# Shaping a nanobody against a lipocalin-like domain

The surface this nanobody covers is a stretch of β-strands, rich in aromatic and aliphatic side chains and bordered by charged loops. It belongs to a lipocalin-like domain-containing protein from Saprospirales. Every structure and binding effect here comes from computation, with nothing measured.

Target: MIMKYQLILLALIALSSCQKANDKNPMLYGKWQGTEWLIMDKPSDIDASQVHFEFKEEGAYSASFGSQNQSGIWRTDKDKLYTTETGKQEIMVKLLKVDAAVLEFEMNRGGQKEILKLAKQ

Starting nanobody: QVQLVESGGGLVQPGGSLRLSCAASGSELPIDIMGWYRQAPGEQRESVASMANDGTTNYADSVKGRFTISRDNAKNTVALQMNSLKPEDTAVYYCHAEIIFKLLRLNYWGQGTQVTVSS

Predicted starting complex, target first:
Amino acid sequence: MIMKYQLILLALIALSSCQKANDKNPMLYGKWQGTEWLIMDKPSDIDASQVHFEFKEEGAYSASFGSQNQSGIWRTDKDKLYTTETGKQEIMVKLLKVDAAVLEFEMNRGGQKEILKLAKQ
Amino acid sequence: QVQLVESGGGLVQPGGSLRLSCAASGSELPIDIMGWYRQAPGEQRESVASMANDGTTNYADSVKGRFTISRDNAKNTVALQMNSLKPEDTAVYYCHAEIIFKLLRLNYWGQGTQVTVSS
């Protein structure tokens, strides 16, 4: 009798854990360094190598551009990456590509399409 | 690298006026927000006025109606017209520029220009 209820409880906990795991794309885990920054599909003079991102399994992220740093929390939903910088509102960007080696964000800035390309570190 | 150069500070009597100007150079990207902060001795730096590239403005309550911010997006310049100046406006005024990407926020500061309001 007791084992029956314990098995049911473990199954419910496992189902809840699986649902929460679906909000983080594991391919993003780890450290990324910028390689190219496109503006309106053309190379820019921005030194993308100054860009670093780290996405942690527990849902924290950090980002930098040169000496400027920021951090917060992240989640994904299919091809959308959501970040909430500490003290700021949540924002969304489109993931154009994410695999074991390459990450590409599509951003829109005042009607101007920008793409940031990064490599796994 | 974005560089900001302020001008227009100085000494003025209470009730007087000054106009601060700031020019940004070295930006390959449009600057989303330009504005002014100030810091009096022993105080924290505080926002005075800002203007987004769409013309949206914000003012500190203590300067509303006395200060007017203006911006020339093509020249990457911002100005602050300061009227009806009070001794409490005495501070170092810093030009500020912000470039906002959805995932990144970049802040740039000028070296500051002194404004002194004294009788």

Numbering runs sequentially along each chain, without an antibody scheme. At the start, the binder's CDR3 lays F101, L103 and L104 on target residues including W37, F53 and V93, while D32 in CDR1 forms a salt bridge with target R109. Each mutant is built from the incumbent, the best design so far, and compared with it.

## 1. E28L, P30N and R105D

Carrying E28L, P30N and R105D, the modelled complex appears less stable than the starting one. No reliable pose emerges. In the starting binder, E28 grazes the target, P30's backbone hydrogen-bonds to target R109, and R105 lies against target K88. Aspartate might seem a better neighbour for that lysine, but target E85 is nearby too.

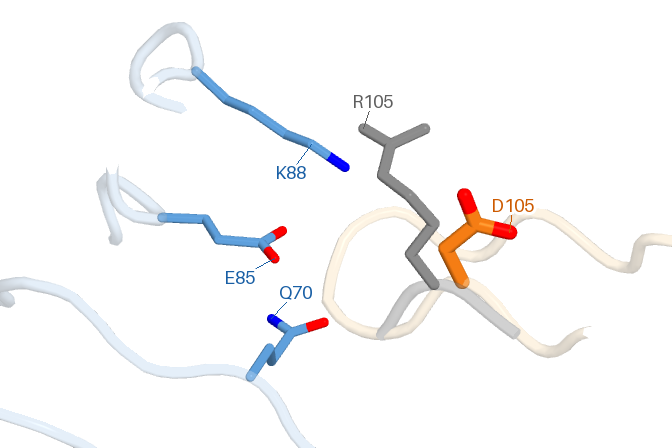
R105D near target Q70, E85 and K88, with the old side chain gray, the new one orange and target residues blue. In every panel, a dashed line is a polar contact in that particular model; the text follows the consensus of the predictions, so the two can differ.

## 2. P30L and I100Q

With P30L and I100Q, the binder is predicted to grip the target better. L30 keeps the backbone hydrogen bond to target R109, while Q100 loses the one I100 made. Binder S27 gains a hydrogen bond to target D45. Removing proline may let CDR1 settle differently, though neither change is tested alone. This becomes the incumbent.

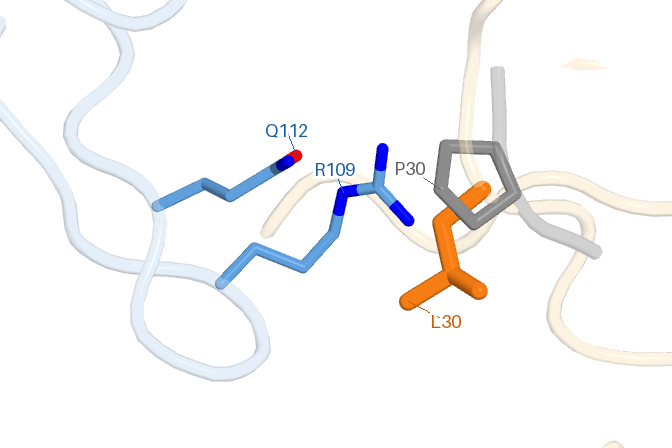
P30L beside target R109 and Q112.

## 3. K102R and R105Q

The binder bearing K102R and R105Q falls far short of the incumbent in prediction. Its placement is uncertain. Binder K102 had rested on target V93 and M107, a greasy spot that may suit arginine poorly. Glutamine also removes the charge behind the incumbent's salt bridge from R105 to target E85.

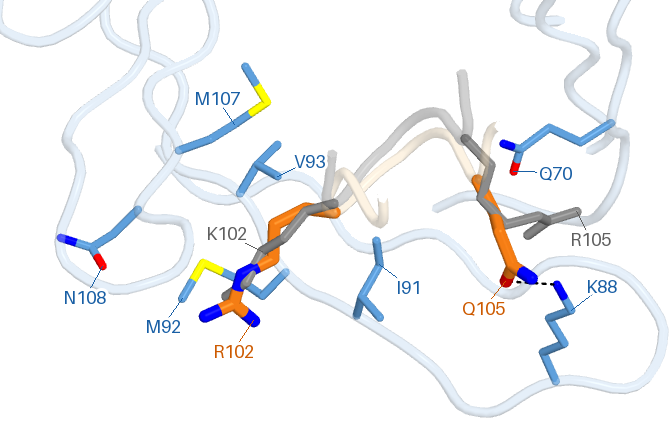
K102R and R105Q among target Q70, K88, I91, V93 and M107.

## 4. F101Y and L103G

Adding F101Y and L103G should make binding much weaker. No dependable pose is found. Binder F101 had touched target W37 and E114, and L103 had filled a pocket lined by target F53, T83, I91, V93, F105 and M107. Glycine would leave that pocket empty, a plausible cost whatever the tyrosine does.

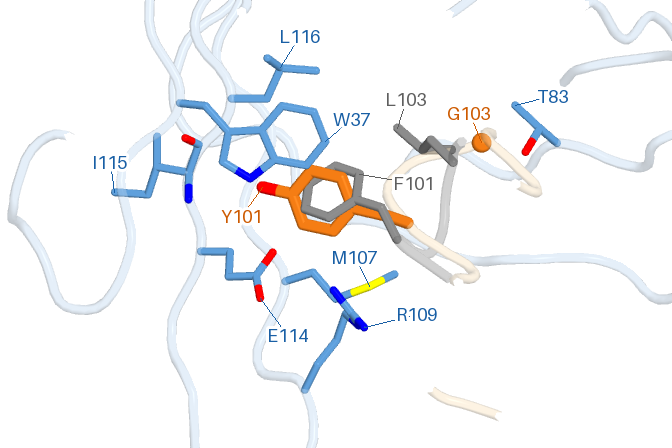
F101Y and L103G with target W37, T83, M107, R109 and E114.

## 5. F101I

When you put F101I into the binder, predicted affinity falls. Isoleucine may fail to replace the ring's packing against target W37 and E114 in this version of the loop, but there is no trustworthy pose to check.

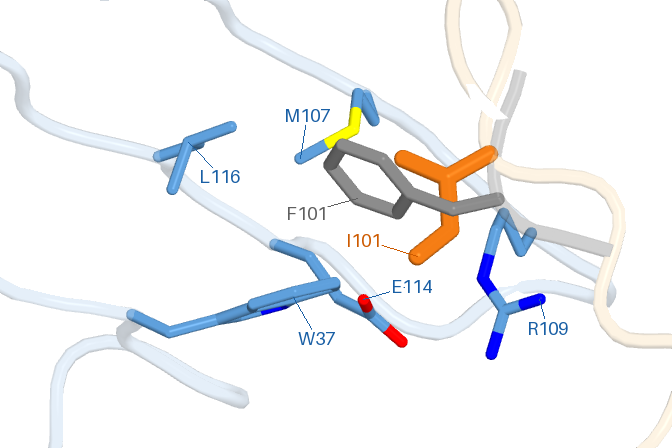
F101I near target W37, R109 and E114.

## 6. R105V and N107D

Carrying R105V and N107D, the modelled complex looks less stable than the incumbent's. The binding arrangement is unresolved. Valine cannot keep the salt bridge to target E85, and aspartate puts a charge where binder N107 hydrogen-bonded to target Q68. Either could contribute.

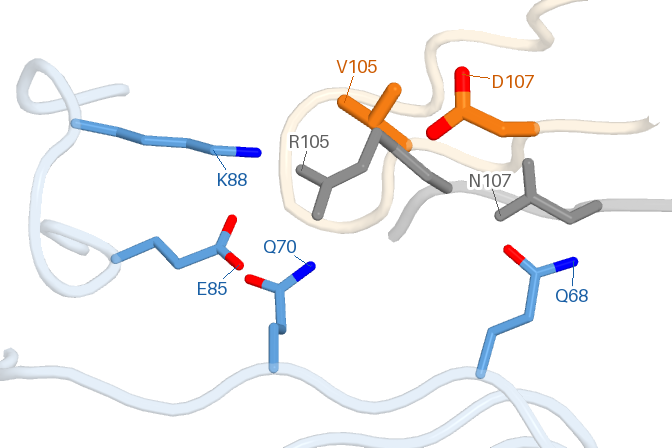
R105V and N107D near target Q68, Q70, E85 and K88.

## 7. F101Y, L103W and L106G

With F101Y, L103W and L106G, the predicted grip is far worse. The model cannot place this binder with confidence. Tryptophan may overfill L103's pocket, glycine gives up L106's packing on target W37, I46 and F65, and tyrosine adds a hydroxyl near target W37 and E114. Their effects cannot be separated.

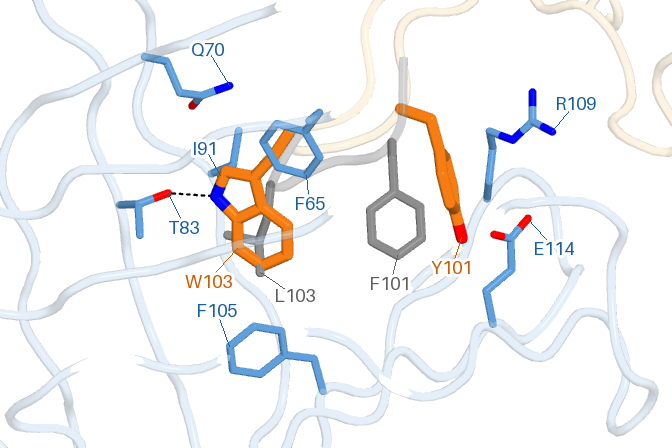
L103W and F101Y among target F65, T83, I91, F105 and E114.

## 8. K102F

The binder bearing K102F is predicted to outperform the incumbent. Lysine reached target V93 and M107. Phenylalanine keeps both and adds target W37, F105, E106, E114, I115 and L116. A flat, nonpolar ring probably suits this largely hydrophobic patch better than a charged chain does. CDR1 loses hydrogen bonds to target D45 and R109, yet the change wins out and is carried forward.

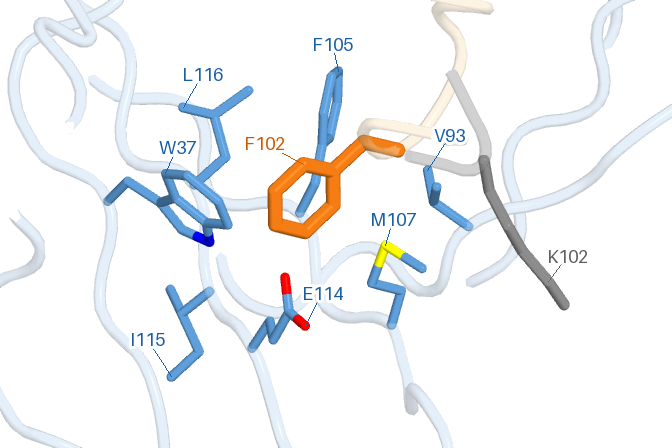
K102F against target W37, V93, F105, M107 and L116.

## 9. F102N, L103A and R105K

Adding F102N, L103A and R105K should weaken binding. N102 hydrogen-bonds to target T83 but keeps only V93 of the ring's packing partners. A103 gives up the leucine's pocket contacts and touches target Y61. K105 preserves the salt bridge to target E85, though not the hydrogen bonds to Q70 and Q89. Lost hydrophobic packing is a likely part of the cost.

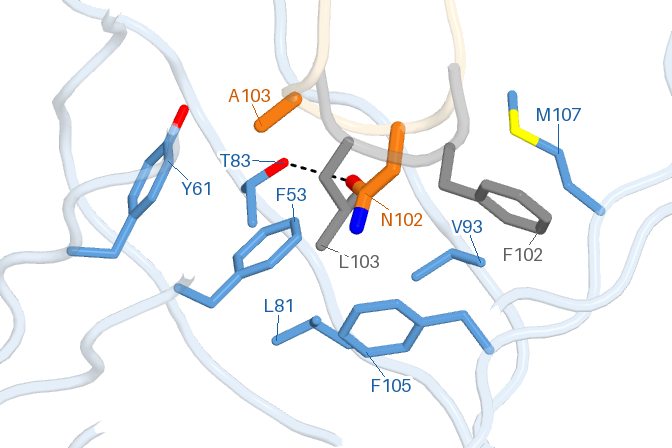
F102N and L103A with target F53, Y61, T83, V93 and F105.

## 10. F101W and F102H

When you put F101W and F102H into the binder, computed affinity drops. Both new side chains hydrogen-bond to target E114, the histidine to its backbone. However, W101 leaves target V51 and F65, which F101 touches in the incumbent, and H102 loses target W37, V93, I115 and L116. The polar gains apparently do not repay the lost packing.

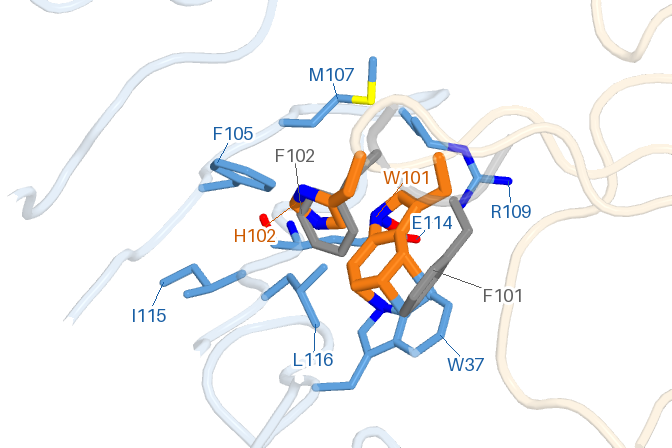
F102H and F101W near target W37, F105, M107, E114 and L116.

## 11. L30M

Carrying L30M, the modelled complex appears about as stable as the incumbent's. Methionine lies against target R109, which leucine only brushed. That extra contact brings no clear benefit, and the incumbent stays.

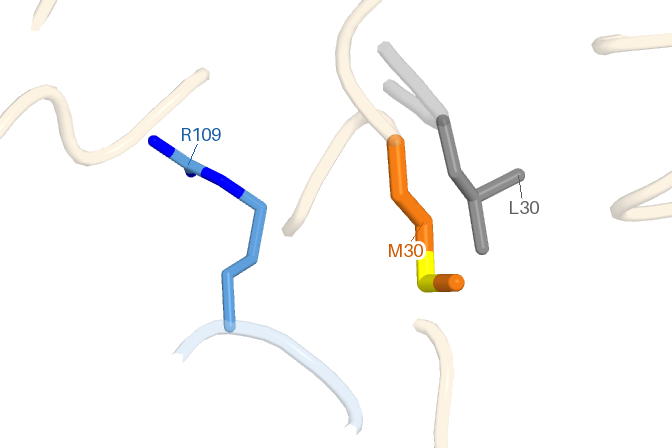
L30M beside target R109.

## 12. L30M, F101V and N107H

With L30M, F101V and N107H, the binder is predicted to grip far better. M30 packs against target R109 and G110 and restores the backbone hydrogen bond to R109. V101 keeps target W37 and adds R109, giving up V51, F65 and L116, while binder L104 picks up V51. H107 retains the backbone bond to target Q68.

L30M alone made little difference, so the gain seems to need at least one of the other changes. With F102 now touching target W37, a smaller neighbour may fit better, although the similar F101I fared worse when 102 was lysine. All three changes enter the incumbent.

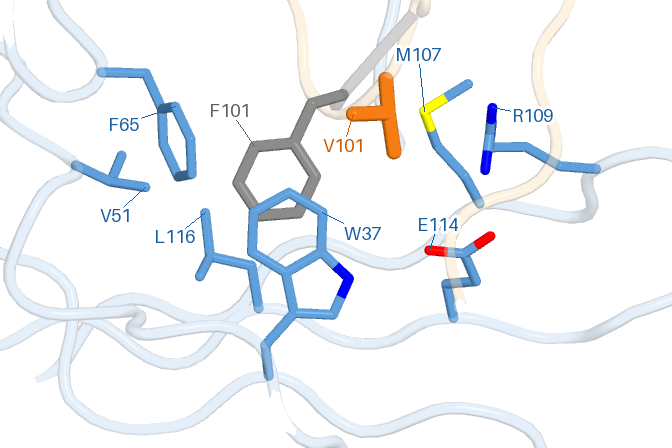
F101V among target W37, V51, F65, R109 and L116.

## 13. E28S and R105V

The binder bearing E28S and R105V underperforms the incumbent in prediction. Binder E28 had packed on target S44 and D45 and hydrogen-bonded to D45's backbone, despite their like charges. Serine makes only glancing contact. V105 keeps the backbone bond to target Q70 but loses the E85 salt bridge, the bond to Q89's backbone and the packing on K88 and I91.

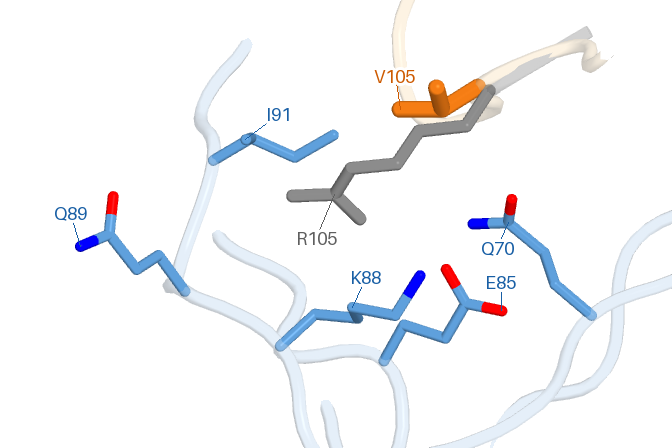
R105V near target Q70, E85, K88, Q89 and I91.

## 14. L106H and Y108I

Adding L106H and Y108I should make binding far weaker. No convincing pose remains. Binder L106 had packed on target F65 and Q68, which Y108 only skimmed. A polar histidine may suit F65 poorly, or the tyrosine may help support the loop.

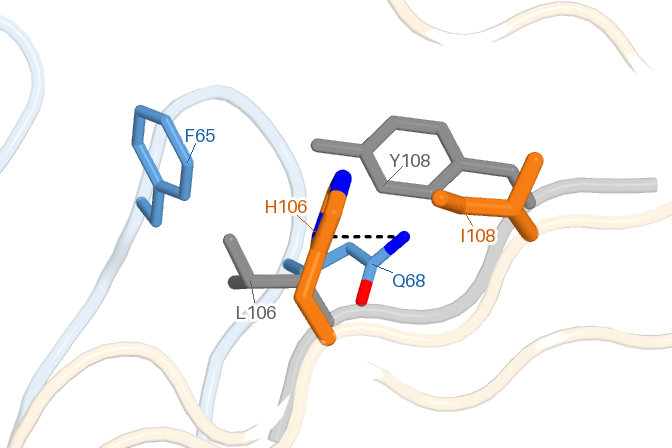
L106H and Y108I beside target F65 and Q68.

## 15. R105V

When you put R105V alone into the binder, predicted affinity falls sharply. Of the arginine's contacts, only the backbone bond to target Q70 survives, and binder E28 also loses its hold on target S44 and D45. Arginine probably supplies both a charge for target E85 and a long stem for K88 and I91. The contacts do not explain why the drop is milder alongside E28S.

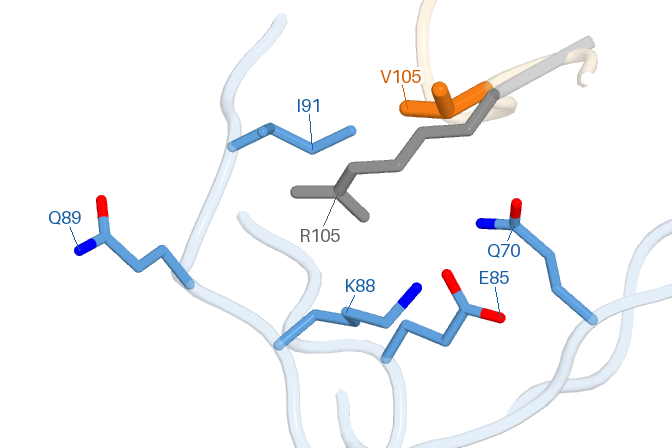
R105V with target Q70, E85, K88, Q89 and I91.

## 16. D32E

Carrying D32E, the modelled complex appears less stable than the incumbent's. The salt bridge to target R109 persists, while binder F102 loses target V93 and binder V101 gains target M107. The longer acid may nudge the loops out of their best fit.

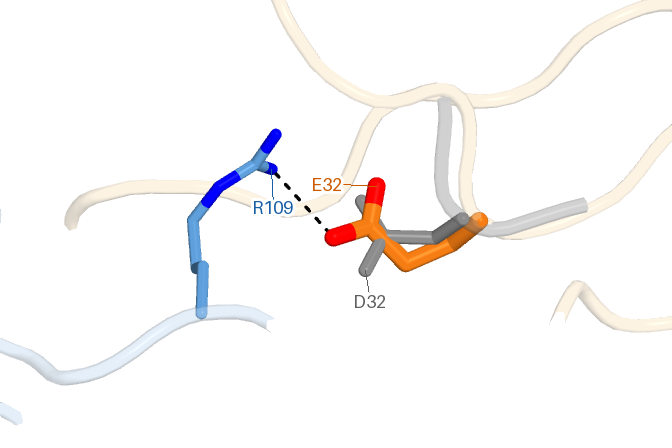
D32E beside target R109.

## 17. F102Y and L103V

With F102Y and L103V, the predicted grip is much worse. Y102 keeps most of the ring's contacts and hydrogen-bonds to the backbone of target L116. V103 retains only target F53 and T83, losing L81, I91, M92, V93, F105 and the backbone bond to Q70. An underfilled pocket is the likelier cause, though the tyrosine is not tested alone.

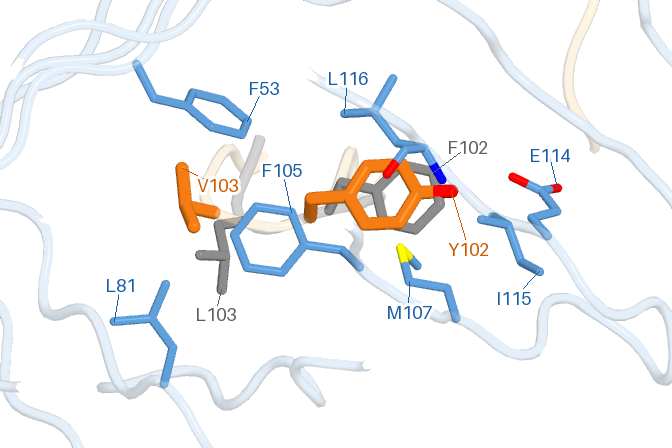
F102Y and L103V among target F53, L81, F105, M107 and L116.

## What this target wants from a binder

Mutant 12 is the best design overall. It carries P30M, I100Q, F101V, K102F and N107H, and is predicted to bind far better than the start, with a confidently modelled interface.

Final nanobody: QVQLVESGGGLVQPGGSLRLSCAASGSELMIDIMGWYRQAPGEQRESVASMANDGTTNYADSVKGRFTISRDNAKNTVALQMNSLKPEDTAVYYCHAEIQVFLLRLHYWGQGTQVTVSS

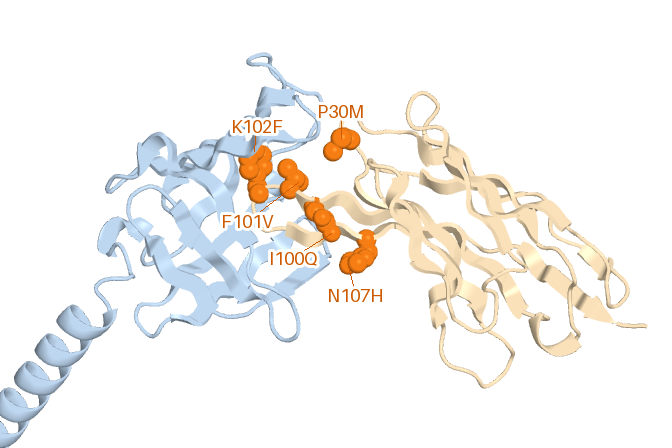
The whole final complex, with the target pale blue, the binder pale orange and the side chains that differ from the start as orange spheres.

The predictions favor a hydrophobic CDR3 tip: phenylalanine at binder position 102 for the patch around target W37, V93 and M107, and leucine at 103 for the pocket around target F53, I91 and F105. Binder L104 and L106 extend this packing to target V51 and F65. Valine works at 101 in the final combination, though its own contribution is unknown.

Around that core, they favor arginine at binder position 105, reaching target E85, and the short aspartate at 32 for target R109. Binder M30, Q100 and H107 make backbone hydrogen bonds to target R109 or Q68, with less evidence that those particular side chains are needed.

They argue against shortening R105, lengthening D32 and trading packing at 102 for polar contacts. Every mutant that replaces L103 or L106 also fares worse, although always with other changes present. On this surface, a new hydrogen bond seems a poor exchange for a well-filled hydrophobic pocket.